Researcher: The target is YusO, a bacterial helix-turn-helix transcriptional regulator. The site is largely helical, with flanking loops.

Target: MRRSERSREAATTDEAEALTLMRLVHLIEAANQDRATSSLDLRQRLVIQGLGLWGPTPIAAVGQRLGVSPSTMTGLADRLERGGYVERCRHPSDRRATVLALTRKGHRAFEGEKEYYKRLIAQALAQLDAGARGLVLRALAELPWAHGTPPQGRQETRGSDLRRSRATSRGVRVRRP

Starting minibinder: GEEEMEEWMKKAKEKYTKKLKKALEKDSEKEIQEAIDGLAAAIAKYVEFYTGSKQKALQAFLVAKYIIGL

The two are predicted to dock like this:
Amino acid sequence: MRRSERSREAATTDEAEALTLMRLVHLIEAANQDRATSSLDLRQRLVIQGLGLWGPTPIAAVGQRLGVSPSTMTGLADRLERGGYVERCRHPSDRRATVLALTRKGHRAFEGEKEYYKRLIAQALAQLDAGARGLVLRALAELPWAHGTPPQGRQETRGSDLRRSRATSRGVRVRRP
Amino acid sequence: GEEEMEEWMKKAKEKYTKKLKKALEKDSEKEIQEAIDGLAAAIAKYVEFYTGSKQKALQAFLVAKYIIGL
Repeated sequence: MRRSERSREAATTDEAEALTLMRLVHLIEAANQDRATSSLDLRQRLVIQGLGLWGPTPIAAVGQRLGVSPSTMTGLADRLERGGYVERCRHPSDRRATVLALTRKGHRAFEGEKEYYKRLIAQALAQLDAGARGLVLRALAELPWAHGTPPQGRQETRGSDLRRSRATSRGVRVRRP
Repeated sequence: GEEEMEEWMKKAKEKYTKKLKKALEKDSEKEIQEAIDGLAAAIAKYVEFYTGSKQKALQAFLVAKYIIGL
């Protein structure tokens, strides 16, 4: 085993790399076909993922977290609402702000996306031996912004917006969608 | 040493996640790909350090690049 495996790795590094890449591509495509009936584009899926992780969130904040312009975000919200995935609500403490929340259909889509990514990540990590897999997982741990795992609502409830708000934003900022 | 590698990796994660966030805000596919490649390369270096294997580091690069790009 040791000599055969080592010899194969030394003599076929380019082949091993190609096979690894091919397996990852095929696993991605197979997993995508298992979800194949999803009519949602990437940005719509990102909004659903975000709302599933963050809970009900002001439209402007969703756009900021996803790096999407306000006009694009408005269009995304409109399409998602027409599809039955989200609904608009008034902010409980600022009735001028519009909050997006997942509907029951939106929550089902979120859970499907969550299981899809879990499976893809597990399949990708399975291409590594256990030692390398542990190192990759350790290196990926606690990435602050990389995979849509934002700070939990606990940090938002600390009033960080209140401290950052200079009172000068009165009257004009918290208004229309 | 290991302590230095862990600190280096922590700084690399902070650097490239900031780059990735800025690239996403700008909707710049090129900068998004550069940030993903940078972080994946850092992870590969991390794996090479602990395993001593360039082959395992290359595999880790490809896997990490794929996962980060999800």

Modeller: Every structure and binding change here is computed, with nothing measured at the bench.

Researcher: Binder Y66, in helix 3, rests against target I28 and A124. Claim: Y66→L binds better than the start. Agree or disagree?

Modeller: Agree, it is predicted to bind better and becomes the incumbent. The pose shifts, and leucine meets target L24 and I28, perhaps fitting this aliphatic patch better than a ring.

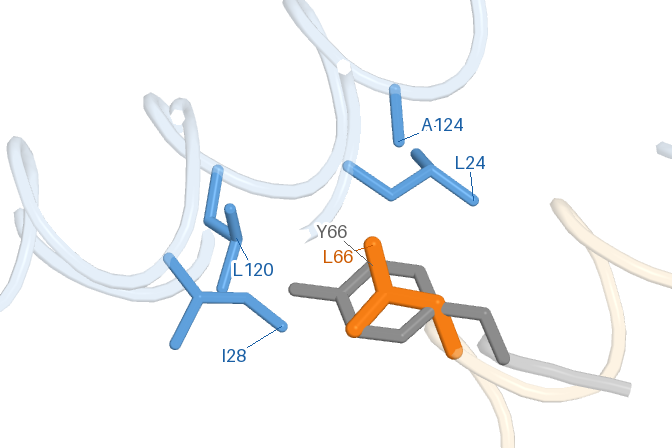
Y66→L, with the old side chain gray, the new orange, and target L24, I28, L120 and A124 blue. Each close-up shows one of several predicted models, with close polar atoms joined by dashes; the text goes by what most predictions agree on, which may be fewer bonds.

Researcher: Binder L24, in helix 1, has no steady contact. Should L24→W keep, gain or lose binding?

Modeller: A gain is predicted, so it carries forward. In a shifted pose, tryptophan touches target L42, R43, L46 and H147, hydrogen-bonding to target L66's backbone. It may help seat helix 1.

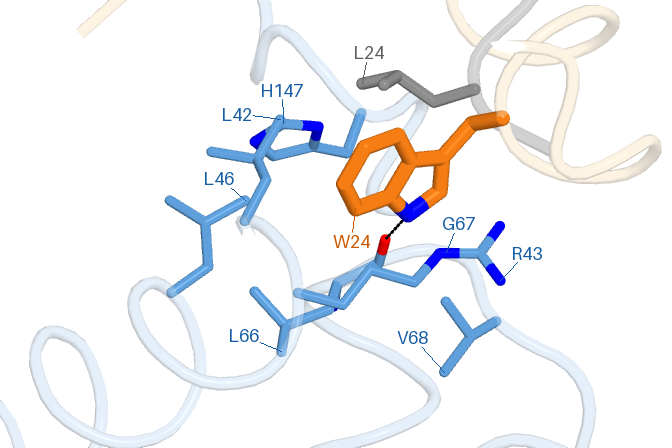
L24→W beside target L42, R43, L46 and H147.

Researcher: Binder K21 only grazes target H147. Does K21→Q make the binder less sticky?

Modeller: No, it is modelled as about equally sticky, and the incumbent stays. Glutamine finds no steady partner, and there is apparently little to lose in this pose.

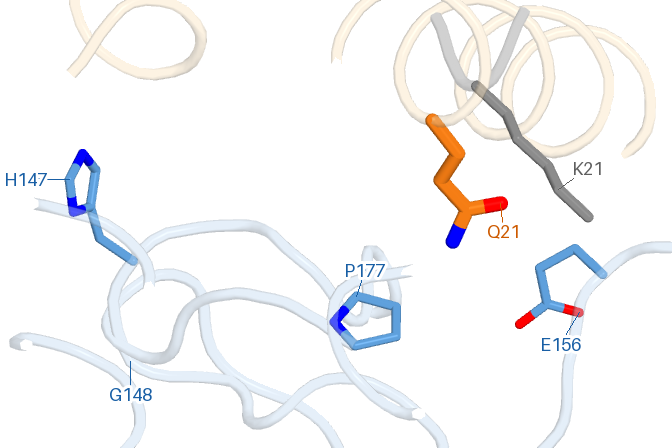
K21→Q with target H147 and G148.

Researcher: Binder L62, in helix 3, contacts target L24 and I28. Claim: L62→D beats the incumbent.

Modeller: Disagree; predicted binding is far worse. The pose moves, leaving aspartate against target L21 and near E17. Lost hydrophobic packing and like-charge repulsion probably both hurt.

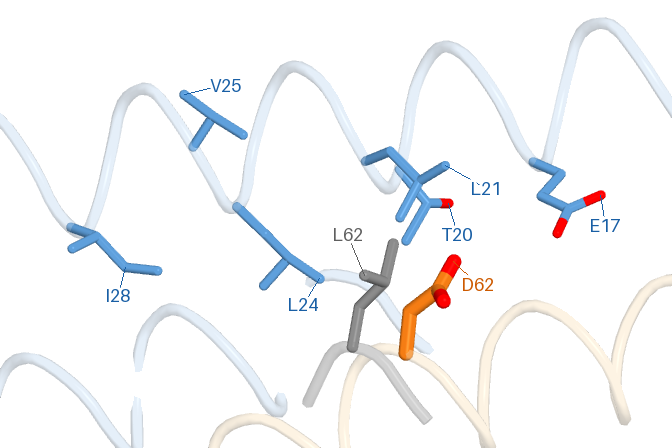
L62→D among target E17, L21, L24 and I28.

Researcher: Take M9→L, L20→Y and W24→L together in helix 1. M9 lacks steady contacts, L20 grazes target H147, and W24 covers target L42, R43, L46 and H147. Keep, gain or lose?

Modeller: A large predicted gain makes this the incumbent. L9 reaches target A139, Y20 spans target L46 and W145, and binder L24 retains target L42, R43 and L46. Broader packing may explain it, though no single mutation can take the credit.

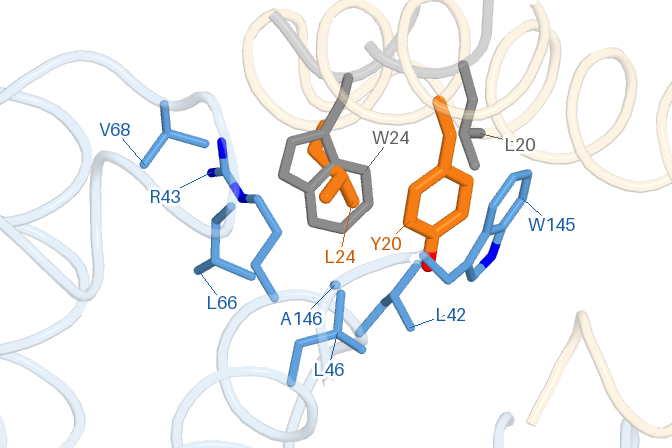
W24→L and L20→Y near target L42, R43, L46 and W145.

Researcher: Binder I43, in helix 2, nestles against target V136, A139 and L140. Is I43→Y less sticky?

Modeller: Yes, far less by prediction, and the mutant cannot be placed reliably. Tyrosine is probably too bulky for that hydrophobic spot.

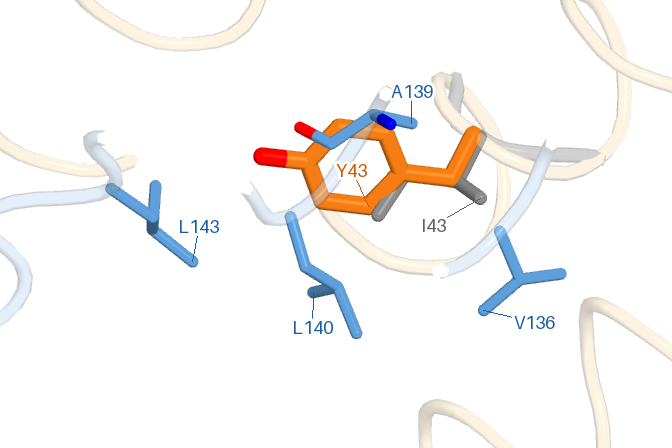
I43→Y laid onto the earlier pose, with target V136, A139 and L140.

Researcher: Binder E25 hydrogen-bonds to target S69 and T72. Claim: E25→D is the better binder.

Modeller: Disagree; it is predicted to be about equal, so glutamate stays. Aspartate adds contacts with target R43 and V68 and preserves those hydrogen bonds, suggesting either acid serves.

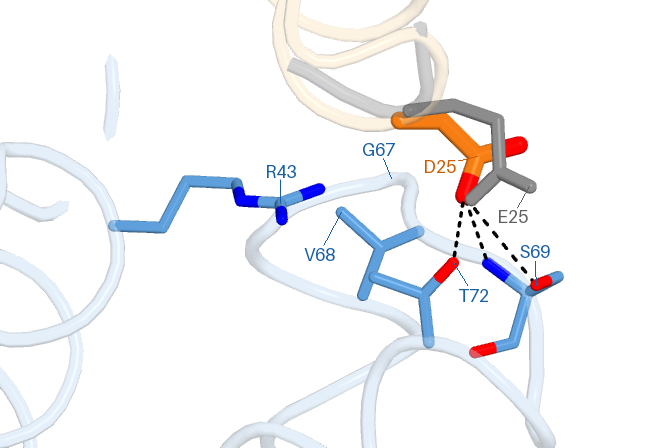
E25→D beside target R43, V68, S69 and T72.

Researcher: Consider I36→Y, L66→N and I68→V. Binder I36 has no steady partner, binder L66 touches target L27, I28 and L120, and I68 touches target L140 and W145. Is binding kept, gained or lost?

Modeller: A large loss is expected, with no trustworthy pose. Polar asparagine facing a greasy patch is a plausible cause, but the mutations cannot be separated.

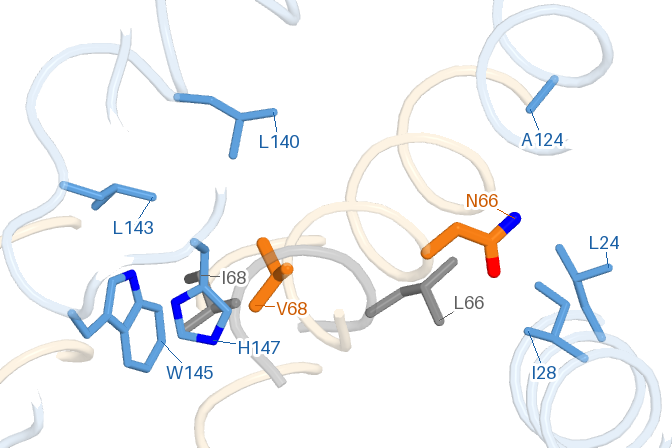
L66→N and I68→V with target I28, L140 and W145.

Researcher: Binder K13 hydrogen-bonds to the backbone of target A139 and A141 and leans on L143. Does K13→G reduce stickiness?

Modeller: No, predicted stickiness is about the same, and the incumbent stands. Glycine merely brushes target L143 and P144, so lysine's bonds seem dispensable; the contacts don't explain why.

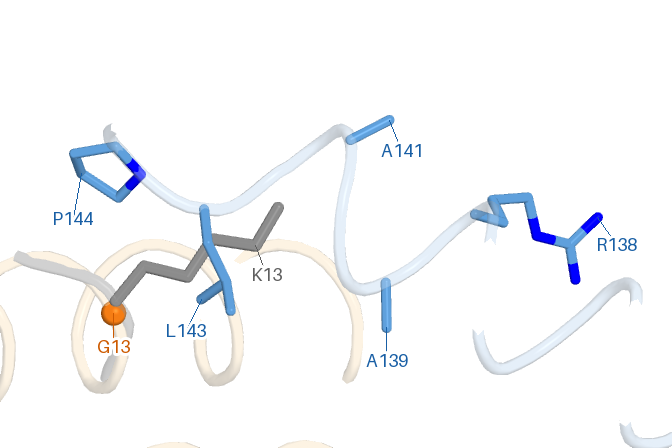
K13→G near target A139, A141, L143 and P144.

Researcher: Binder T17 touches target W145, K21 now engages target R65, L66 and G67, and L62 meets target L24 and I28. Claim: T17→F, K21→Y and L62→I together improve binding.

Modeller: Disagree; this mutant is computed to bind worse. F17 meets target L143 and P144 instead, Y21 keeps only target L66, and I62 only target L24. Any of the lost contacts could contribute.

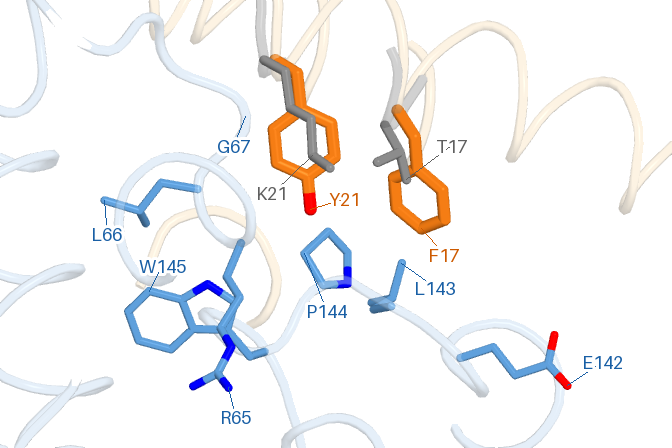
K21→Y and T17→F with target R65, L66, L143, P144 and W145.

Researcher: Binder Y16 skims target W145, E25 bonds to target S69 and T72, and I68 contacts target L140 and W145. With Y16→F, E25→D and I68→L, does binding hold, rise or fall?

Modeller: It is expected to hold, leaving the incumbent in place. F16 and L68 reach target H147, L68 retains target L140, and D25 still bonds to target S69 and T72. The additions may offset lost packing around target W145.

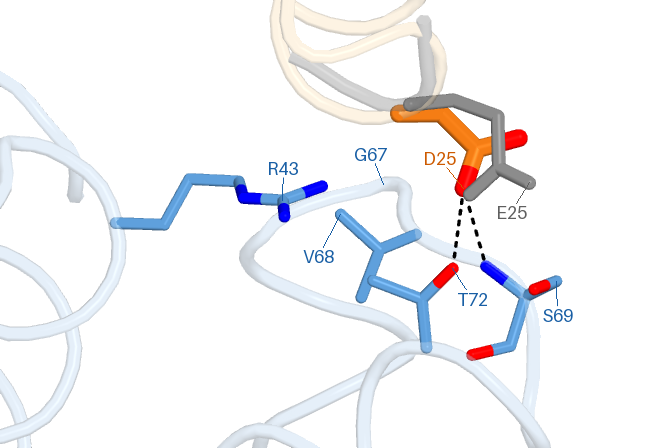
E25→D with target R43, V68, S69 and T72.

Researcher: Binder L62 sits against target L24 and I28. Is L62→M less sticky?

Modeller: Yes, much less in the prediction. Methionine lies against target E17, T20 and L21 instead. Like aspartate, it leaves leucine's patch, suggesting that shape matters as well as hydrophobicity.

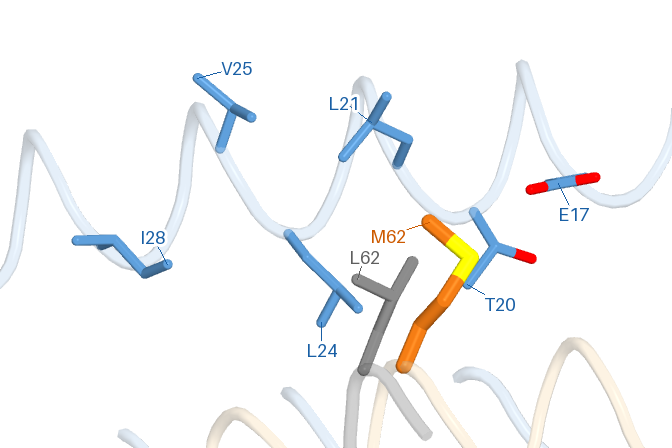
L62→M among target E17, T20, L21, L24 and I28.

Researcher: Binder Y46, in helix 2, touches target L135 and A139 and hydrogen-bonds to R138. Claim: Y46→M binds better.

Modeller: Disagree; the prediction is about level, so tyrosine stays. Methionine keeps only target L135, while binder E6 gains a salt bridge to target R138 that may compensate.

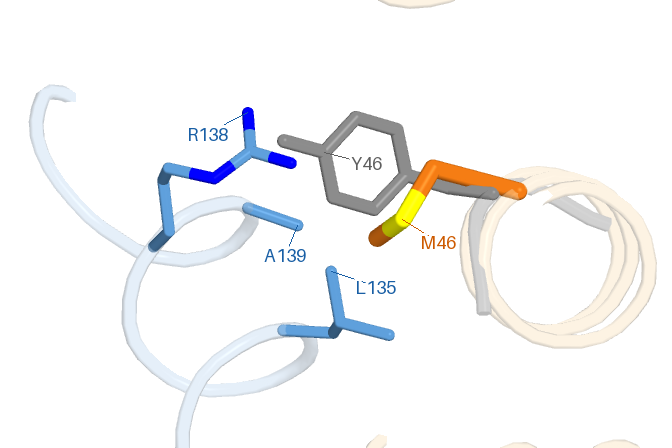
Y46→M beside target L135, R138 and A139.

Researcher: Now Y20→V, K21→N and Y46→Q. Y20 contacts target L46 and W145, K21 target R65 through G67, and Y46 target L135, R138 and A139. Keep, gain or lose?

Modeller: Predicted binding drops sharply, and the pose is too uncertain to assign contacts. Removing both aromatic rings may strip away too much packing, though individual effects are unresolved.

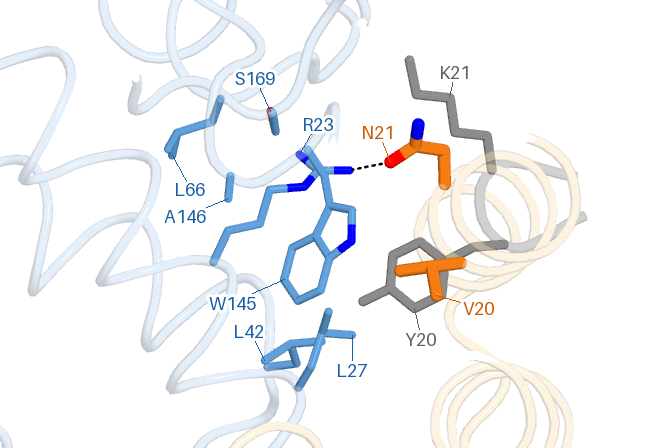
K21→N and Y20→V with target L42, L66 and W145.

Researcher: Binder Y20 bridges target L46 and W145. Does Y20→I alone lessen stickiness?

Modeller: Yes, it is modelled as less sticky. Isoleucine makes no lasting contact, probably because it lacks tyrosine's reach.

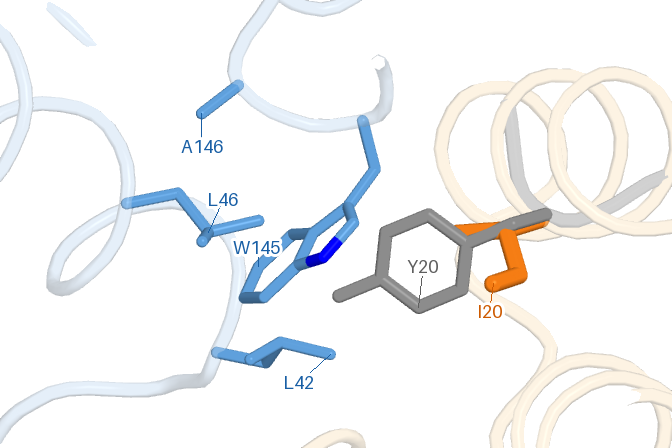
Y20→I near target L42, L46 and W145.

Researcher: Binder L24 lies against target L42, R43 and L46. Claim: L24→K improves on the incumbent.

Modeller: Disagree; computed binding is far worse. Lysine has no steady contact, and binder K21 and E25 lose contacts too. Leucine and tryptophan can both pack here, so the patch probably needs a nonpolar partner.

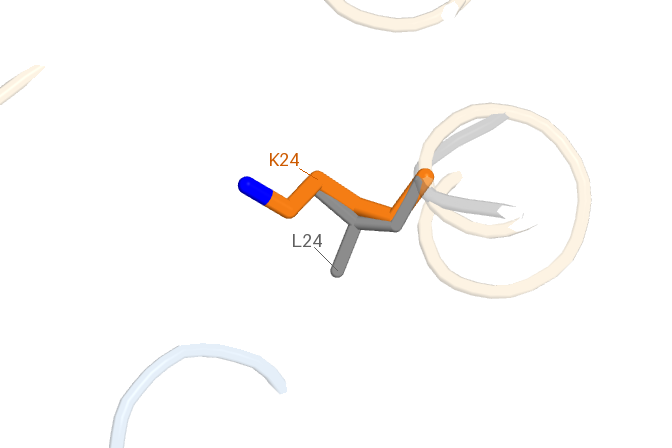
L24→K, with the old binder laid onto the new pose.

Researcher: Which design ranks best overall?

Modeller: The one carrying M9→L, L20→Y and Y66→L, with position 24 back at leucine. It has a confidently modelled interface and is predicted to bind far better than the start.

Its sequence: GEEEMEEWLKKAKEKYTKKYKKALEKDSEKEIQEAIDGLAAAIAKYVEFYTGSKQKALQAFLVAKLIIGL

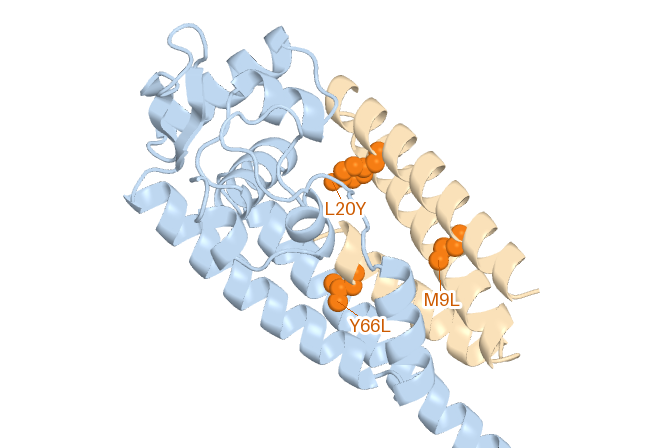
The final complex, with the target pale blue, the binder pale orange, and side chains differing from the start as orange spheres.

Researcher: What does this target want from a binder?

Modeller: The predictions favor well-fitted hydrophobic side chains across all three binder helices. In helix 1, that means tyrosine at 20 reaching target L46 and W145, and a nonpolar residue at 24 against target L42 and L46. In helix 2, it means isoleucine at 43 against target V136, A139 and L140. In helix 3, it means leucines at 62 and 66 around target I28.

Binder positions 13, 25 and 46 look more forgiving, accepting glycine, aspartate and methionine respectively. The predictions argue against lysine at 24, aspartate or methionine at 62, a bulky ring at 43, and a short, branched side chain at 20.